Minibinder design against tubulin-specific chaperone A-like

The starting design was a 90-residue helical minibinder set against the helices of tubulin-specific chaperone A-like, a protein from Bilateria. Every structure and binding outcome described here was computed, and none was measured.

Target sequence: MADGDTSACAPAVDKDLLKSIKIKSGVVKRVHKEGQYYVKEAEKLKQKVVKMKEDGADEYDVRKQEEVAQESESMIPDSERRLKVAIEDLKNVLSGVSDSDTATRETSEYKTAIEVLDAATQSAS

Starting binder sequence: QSLAEEEADPDVLAYRLKEIRKTLKVVIAILEAAEKGGSKLAARLLKLIKERGAEALTPEDGRKIAQHFPGPSERRYARRPFAELIFAQQ

The two are predicted to dock like this:
Amino acid sequence: MADGDTSACAPAVDKDLLKSIKIKSGVVKRVHKEGQYYVKEAEKLKQKVVKMKEDGADEYDVRKQEEVAQESESMIPDSERRLKVAIEDLKNVLSGVSDSDTATRETSEYKTAIEVLDAATQSAS
Amino acid sequence: QSLAEEEADPDVLAYRLKEIRKTLKVVIAILEAAEKGGSKLAARLLKLIKERGAEALTPEDGRKIAQHFPGPSERRYARRPFAELIFAQQ
Repeated sequence: MADGDTSACAPAVDKDLLKSIKIKSGVVKRVHKEGQYYVKEAEKLKQKVVKMKEDGADEYDVRKQEEVAQESESMIPDSERRLKVAIEDLKNVLSGVSDSDTATRETSEYKTAIEVLDAATQSAS
Repeated sequence: QSLAEEEADPDVLAYRLKEIRKTLKVVIAILEAAEKGGSKLAARLLKLIKERGAEALTPEDGRKIAQHFPGPSERRYARRPFAELIFAQQ
């Protein structure tokens, strides 16, 4: 186009904004999966304690295994707290994207962030 | 699969690698002290790291390593790099 007026082609998307969206979406996704892992781990460790008691295991060994299970149990509320912080951080970055910024809203980074946020928020309710 | 294969964005990859390396360095130092103190578990884990790299460790290994830390907050901190390593292997 030789007219020299190309400003109407497409508005530039802020690269620093996209980077922030990607990083914070990744944190939400990974902390959410981490919490799911700790739920499964705590379940397995609690079942091991039950089996040890049924098998008549030594009292000291049972107590030690109970402490291990309880520590893994404590990772669940820790991960839930971290997830809420990560969700809030992502929401704050997304709130800076105006409704009229269609270029940003059409990026894969933005769309992924919305999907990740929806998945993490629904499992938290 | 490595972090480089899972994480296509170089800025995100650099962020994740920096966090993993910093935390894992502290964990290895704690394991070395525990090995000198007689921990057979620490010796096994250090040998595994030497032979196959830290990526061979599991979240269960992270839980066992955390037992060498003095309090709940420190133990939770010690477990975080192993979660990152597992998701990197997917």

Helix 4 of the binder supplied most of the interface. Its R75 and R79 formed salt bridges with target E71 and E41, while R76 and R80 both paired with target D78. Further along, binder A83 lay against target E34, E84 paired with target R30, and F87 rested on target R30 and K33.

From helix 3, binder P59 met target Y37, and R63 stretched over target L45 and V68. Binder D9 and helix 1 covered target K19, K22 and I23, with binder R16 close to the like-charged target R30. This design was the initial parent sequence, and a variant replaced the parent only if predicted to bind better. All mutations below are in the binder.

Introducing R63N, R75K and R80Q gave much looser predicted binding. The variant could not be placed reliably, so only the old contacts offered clues. Asparagine is short for reaching target L45 and V68, and glutamine lacks the charge that paired with target D78.

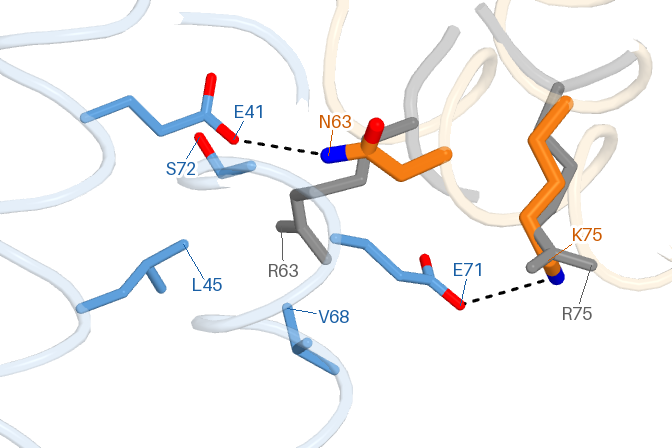
R63N and R75K near target L45, V68 and E71, with old side chains in gray, new ones in orange and target residues in blue. Throughout, dashed lines are the polar contacts of just the one model drawn; the text follows the consensus of the predictions, so the two can differ.

As a result of D9Q, R16F, R79K and R80Y, a great deal of predicted affinity was lost. No dependable binding position emerged. Neutral residues at 9 and 80 could not keep the salt bridges to target K22 and D78, which may have outweighed any relief from removing the charge beside target R30.

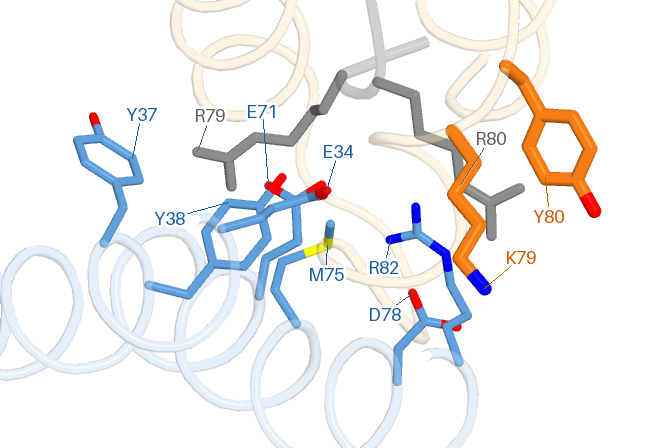
R79K and R80Y, overlaid on the parent's pose, with target Y38, M75 and D78.

For K50R, R63A, I65V and S73E, the computed verdict was an impaired binder. Its placement was uncertain. Only R63 had been in steady contact, so trimming its reach toward target L45 and V68 was a plausible cause, though effects on the binder's own fold were also possible.

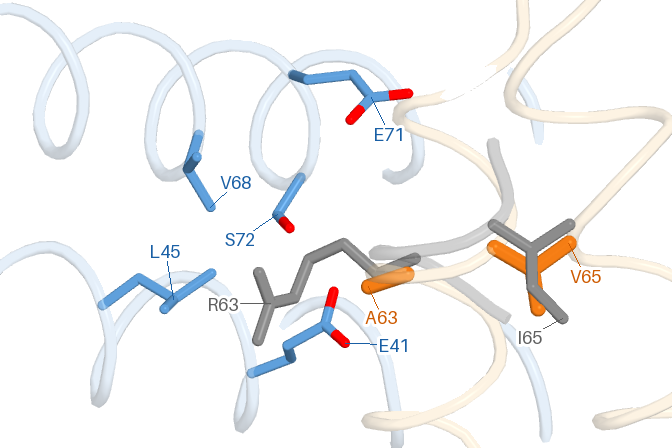
R63A and I65V, overlaid on the parent's pose, with target L45 and V68.

R76S, R79V, A83G and E84D placed the design below the parent sequence in predicted binding. The model did not settle on a pose. Two arginines that had bridged to target D78 and E41 and leaned on target M75 were gone, and glycine may also have loosened helix 4.

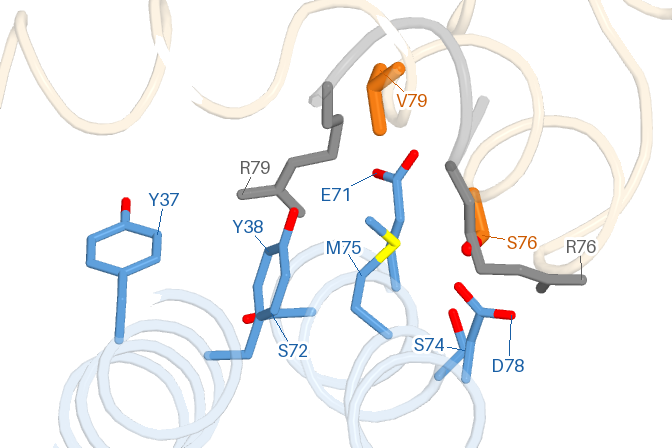
R79V and R76S with target Y38, M75 and D78.

With E7D, D9E, R63E and R75F, modelled binding became far looser. The geometry of the complex was unresolved. Phenylalanine could not replace the salt bridge to target E71, and glutamate at 63 would bring negative charge to a hydrophobic patch bordered by acids.

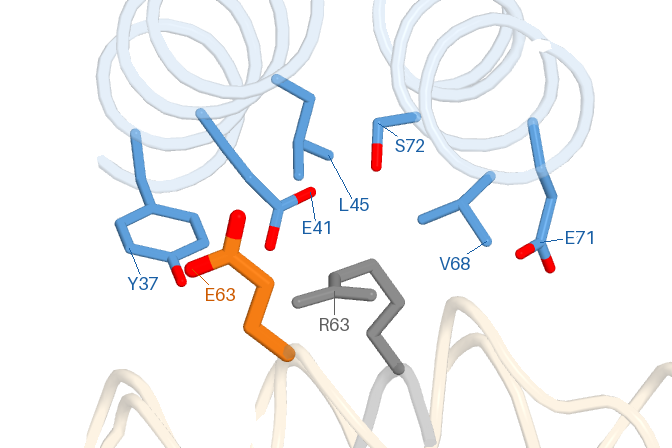
R63E, overlaid on the parent's pose, with target E41, L45, V68 and E71.

Following E60P, R63Y and Q67V, predicted affinity fell sharply. No trustworthy pose was found. Binder E60 and Q67 had only grazed target Y37 and V68, but proline could have distorted helix 3, and a rigid tyrosine may have fitted poorly where arginine had lain.

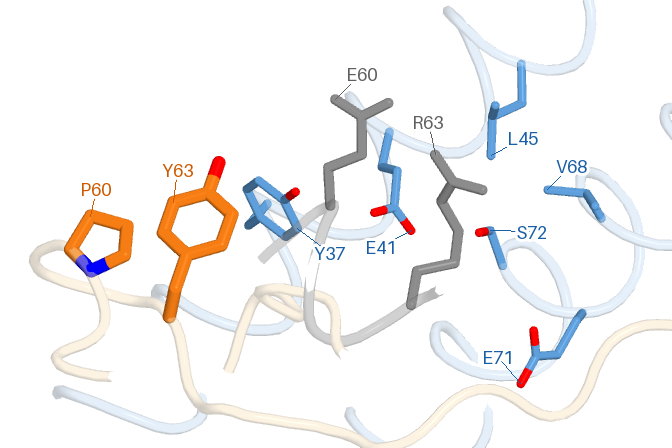
R63Y and E60P, overlaid on the parent's pose, with target Y37, L45 and V68.

The variant carrying D9N, E60N, R75F and R80K was predicted to be a severely impaired binder. Its orientation remained doubtful. It gave up the charges that had paired with target K22 and E71, and lysine at 80, although still positive, offers fewer hydrogen bonds than arginine.

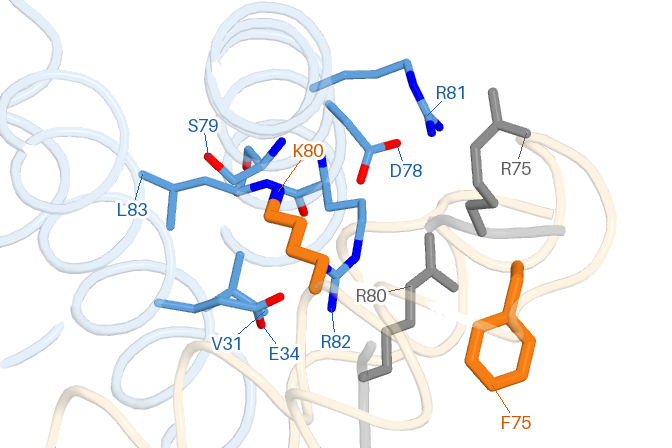
R75F and R80K, overlaid on the parent's pose, with target D78, R81 and R82.

Modelling put R76K, R79Y, R80M and E84D far below the parent sequence. Here too the placement was unreliable. The mutations altered four salt-bridging residues of helix 4 at once, probably weakening its match to target E41, D78 and R30.

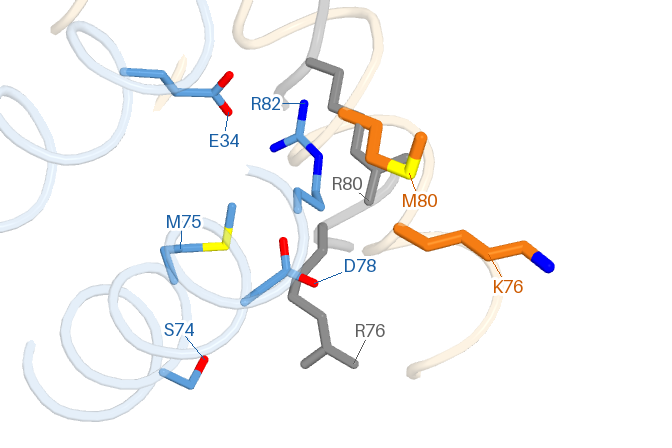
R76K and R80M, overlaid on the parent's pose, with target M75 and D78.

Introducing K18E, K50R, G71N and A83I gave much tighter predicted binding. Only position 83 among them steadily touched the target. Alanine had met target E34, whereas isoleucine reached target Y37 and Y38, whose rings suit a branched hydrocarbon side chain. The binder also shifted, so that its R16 left target R30 to pair with target E34, and its R63 lost touch with target V68. The new tyrosine contacts were a likely contributor, but no variant isolated A83I. All four mutations were carried forward as the new parent sequence.

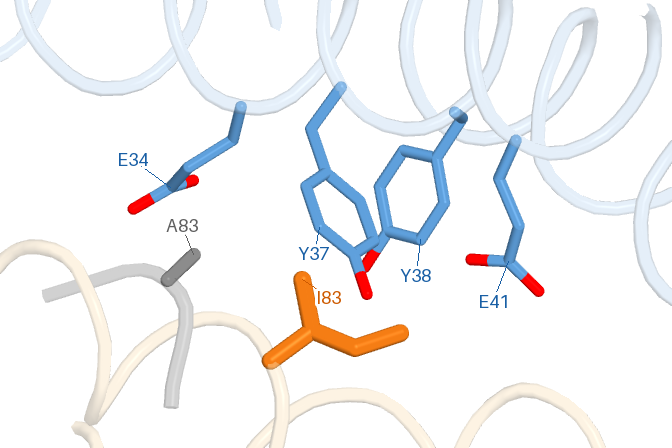
A83I with target E34, Y37 and Y38.

As a result of E6M, R16D and E84F, predicted affinity dropped steeply. Binder M6 made no steady contact. D16 formed a salt bridge with target R30 in place of the one to target E34, and F84 lay against target R30, giving up a bridge to target R82. Binder F87 also lost a backbone hydrogen bond to target R30. The new contacts apparently did not repay these losses.

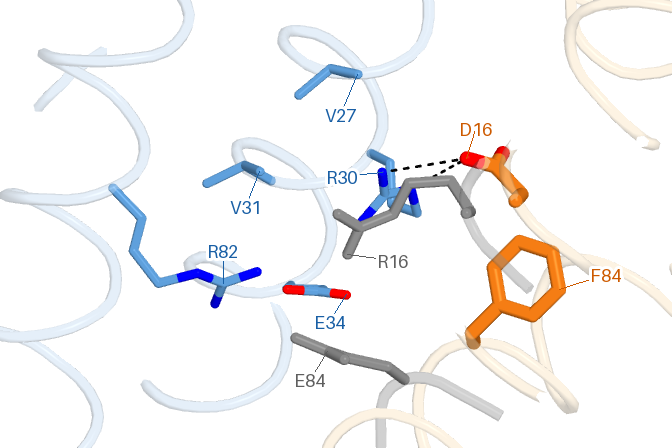
R16D and E84F with target R30, E34 and R82.

For R44E, R63L, H68D and A88G, the computed verdict was an improved binder. On helix 3, R63 had been paired with target E41, while leucine settled against target L45 and V68, a natural match of nonpolar surfaces. Positions 44 and 68 stayed clear of the target, and 88 still only brushed target R30. The pose moved, taking binder D9 and D11 away from target K22, with D9, D11 and V12 gaining contact with target K19. Leucine offered the most direct explanation, without being tested alone. This variant became the parent sequence.

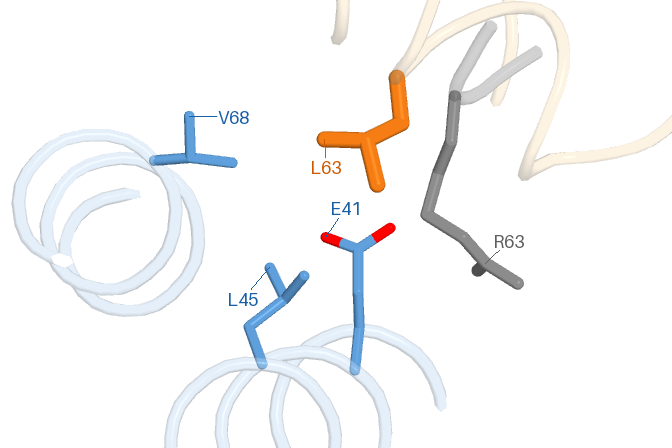
R63L with target E41, L45 and V68, the old binder overlaid on the new pose.

V12T, R76N, R80V and I83R placed the design far below the parent sequence in predicted binding. No convincing complex formed in the model. Threonine added polarity where V12 had nestled among target K19, K22 and I23, and arginine replaced the isoleucine against the target tyrosines. Valine at 80 could not bridge to target D78.

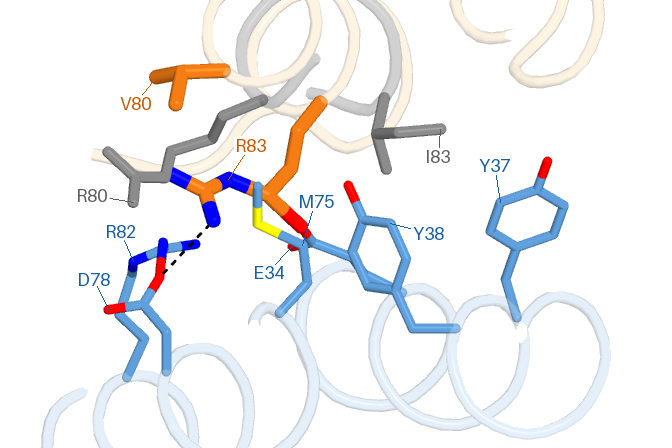
I83R and R80V with target Y37, Y38, M75 and D78.

With V12W, R80Y and G88W, modelled binding became much looser. The binder's position was poorly defined. Three large aromatic side chains may have crowded the interface, particularly at the closely surrounded position 12, and the charge facing target D78 was removed.

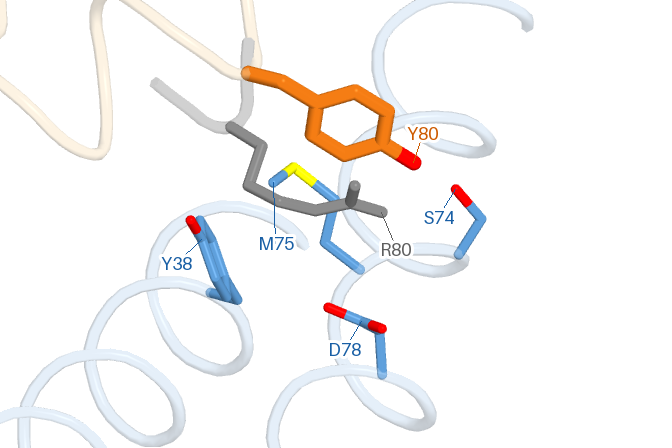
R80Y with target Y38, M75 and D78.

Following D9E, Y15E, R16K and L63R, predicted affinity declined. Binder E15 kept contact with target I23 and gained a salt bridge to target K19, but D11 lost its own bridge to that lysine. Binder E9 sat near the like-charged target E109, and K16 had no steady partner. R63 returned to target E41 and left target L45 and V68, consistent with leucine suiting that site better.

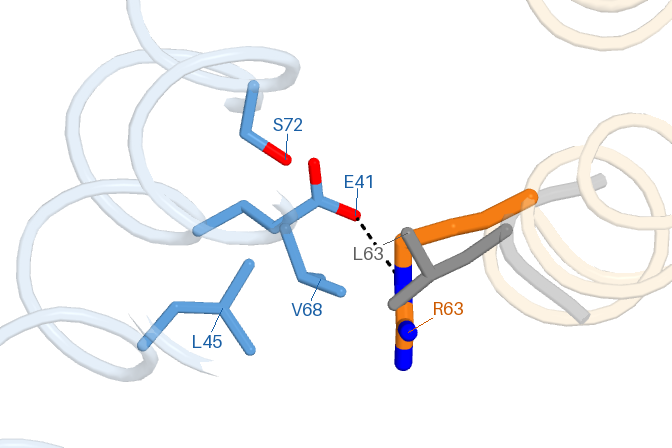
L63R with target E41, L45 and V68.

The variant carrying E7D, P59L, I83F and F87P was predicted to be a badly impaired binder. It had no well-supported pose. Proline removed the ring that had covered target K33, E34 and Y37, and could have disrupted helix 4. Phenylalanine may have been too bulky at 83, and the shorter acid at 7 may have missed target K22.

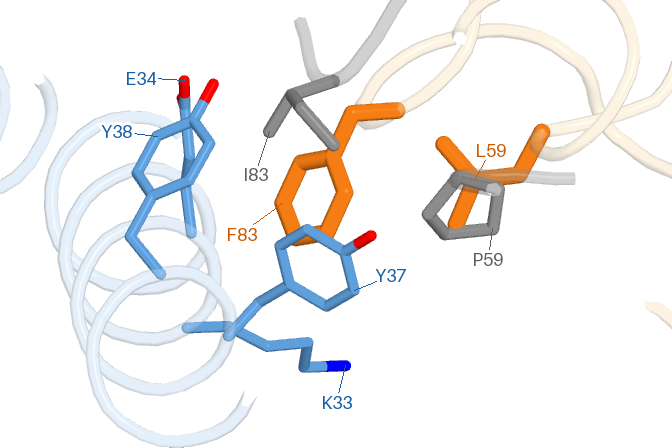
I83F and P59L with target E34, Y37 and Y38.

Modelling put P59D, L63A and R80S below the parent sequence. Binder D59 and R79 both gained hydrogen bonds to target Y37. However, A63 no longer reached target L45 or V68, and S80 only skimmed target Y38 and M75, with no bridge to target D78. The lost contacts seemed to matter more than the added hydrogen bonds.

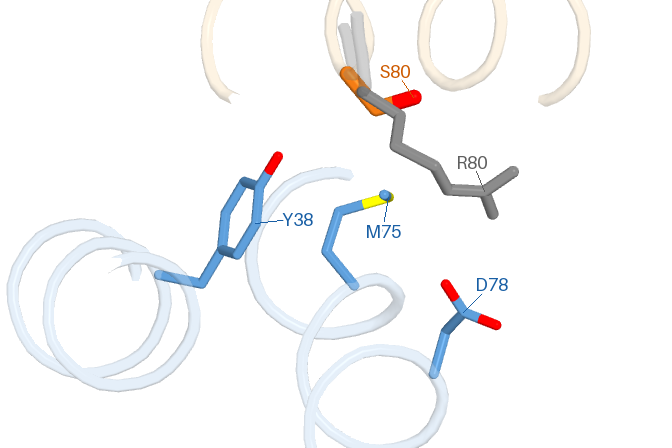
R80S with target Y38, M75 and D78.

Introducing E6Q, E74L and P81M gave tighter predicted binding. None of these positions steadily touched the target before or after, and binder D9 and D11 lost interactions with target K19, so the contacts did not explain the gain. Replacing a proline within helix 4 may have steadied that helix. All three mutations were kept.

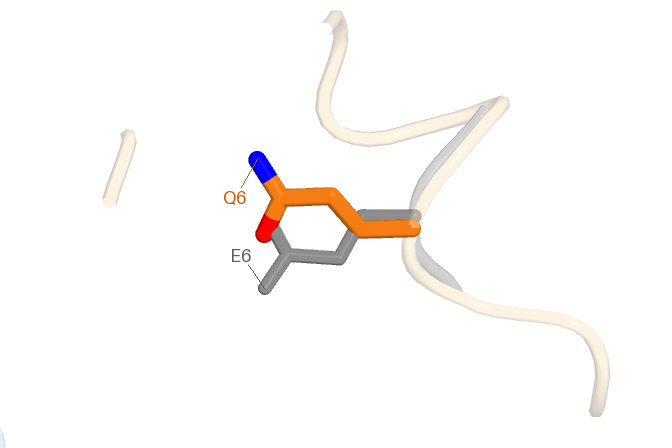
E6Q, with no target residue near enough to be drawn.

That variant was the best overall, predicted to bind far better than the starting design and modelled with a confident interface. It carried E6Q, K18E, R44E, K50R, R63L, H68D, G71N, E74L, P81M, A83I and A88G.

Final binder sequence: QSLAEQEADPDVLAYRLEEIRKTLKVVIAILEAAEKGGSKLAAELLKLIRERGAEALTPEDGLKIAQDFPNPSLRRYARRMFIELIFGQQ

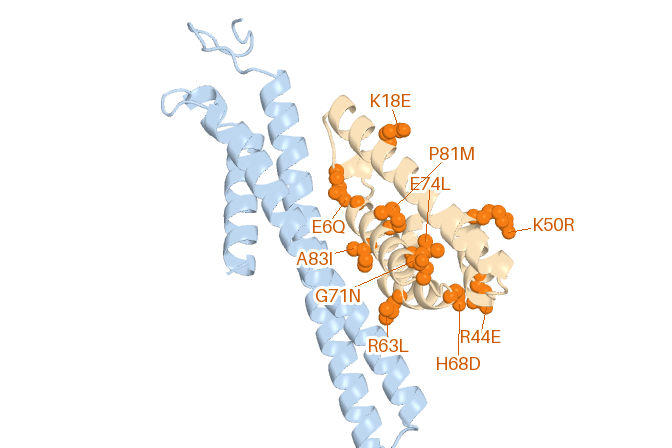
The whole final complex, with the target in pale blue, the binder in pale orange and side chains that differ from the start as orange spheres.

Because mutations always came in groups, the preferences at single positions are inferences. The predictions favored medium-sized aliphatic side chains at three binder positions: I83 against target Y37 and Y38, L63 against target L45 and V68, and V12 among target K19, K22 and I23. Around these, the best model kept binder F87 over target K33, E34 and Y37, P59 on target Y37, and Y15 on target I23.

The predictions also favored arginines on helix 4, with R75 pairing with target E71, R79 with target E41, and R76 lying on target M75. Every variant that replaced binder R80 fared worse, although its bridge to target D78 was absent from the final model. At the other end of the site, binder E7 supplied an acid for target K22.

The computed results argued against stripping those arginines, putting very small or charged residues at 63 or 83, and placing bulky aromatics at 12, 63 or 83. They also discouraged adding proline or an interface glycine at 83 in the contacting helices, or trading hydrophobic contact for an extra salt bridge or hydrogen bond.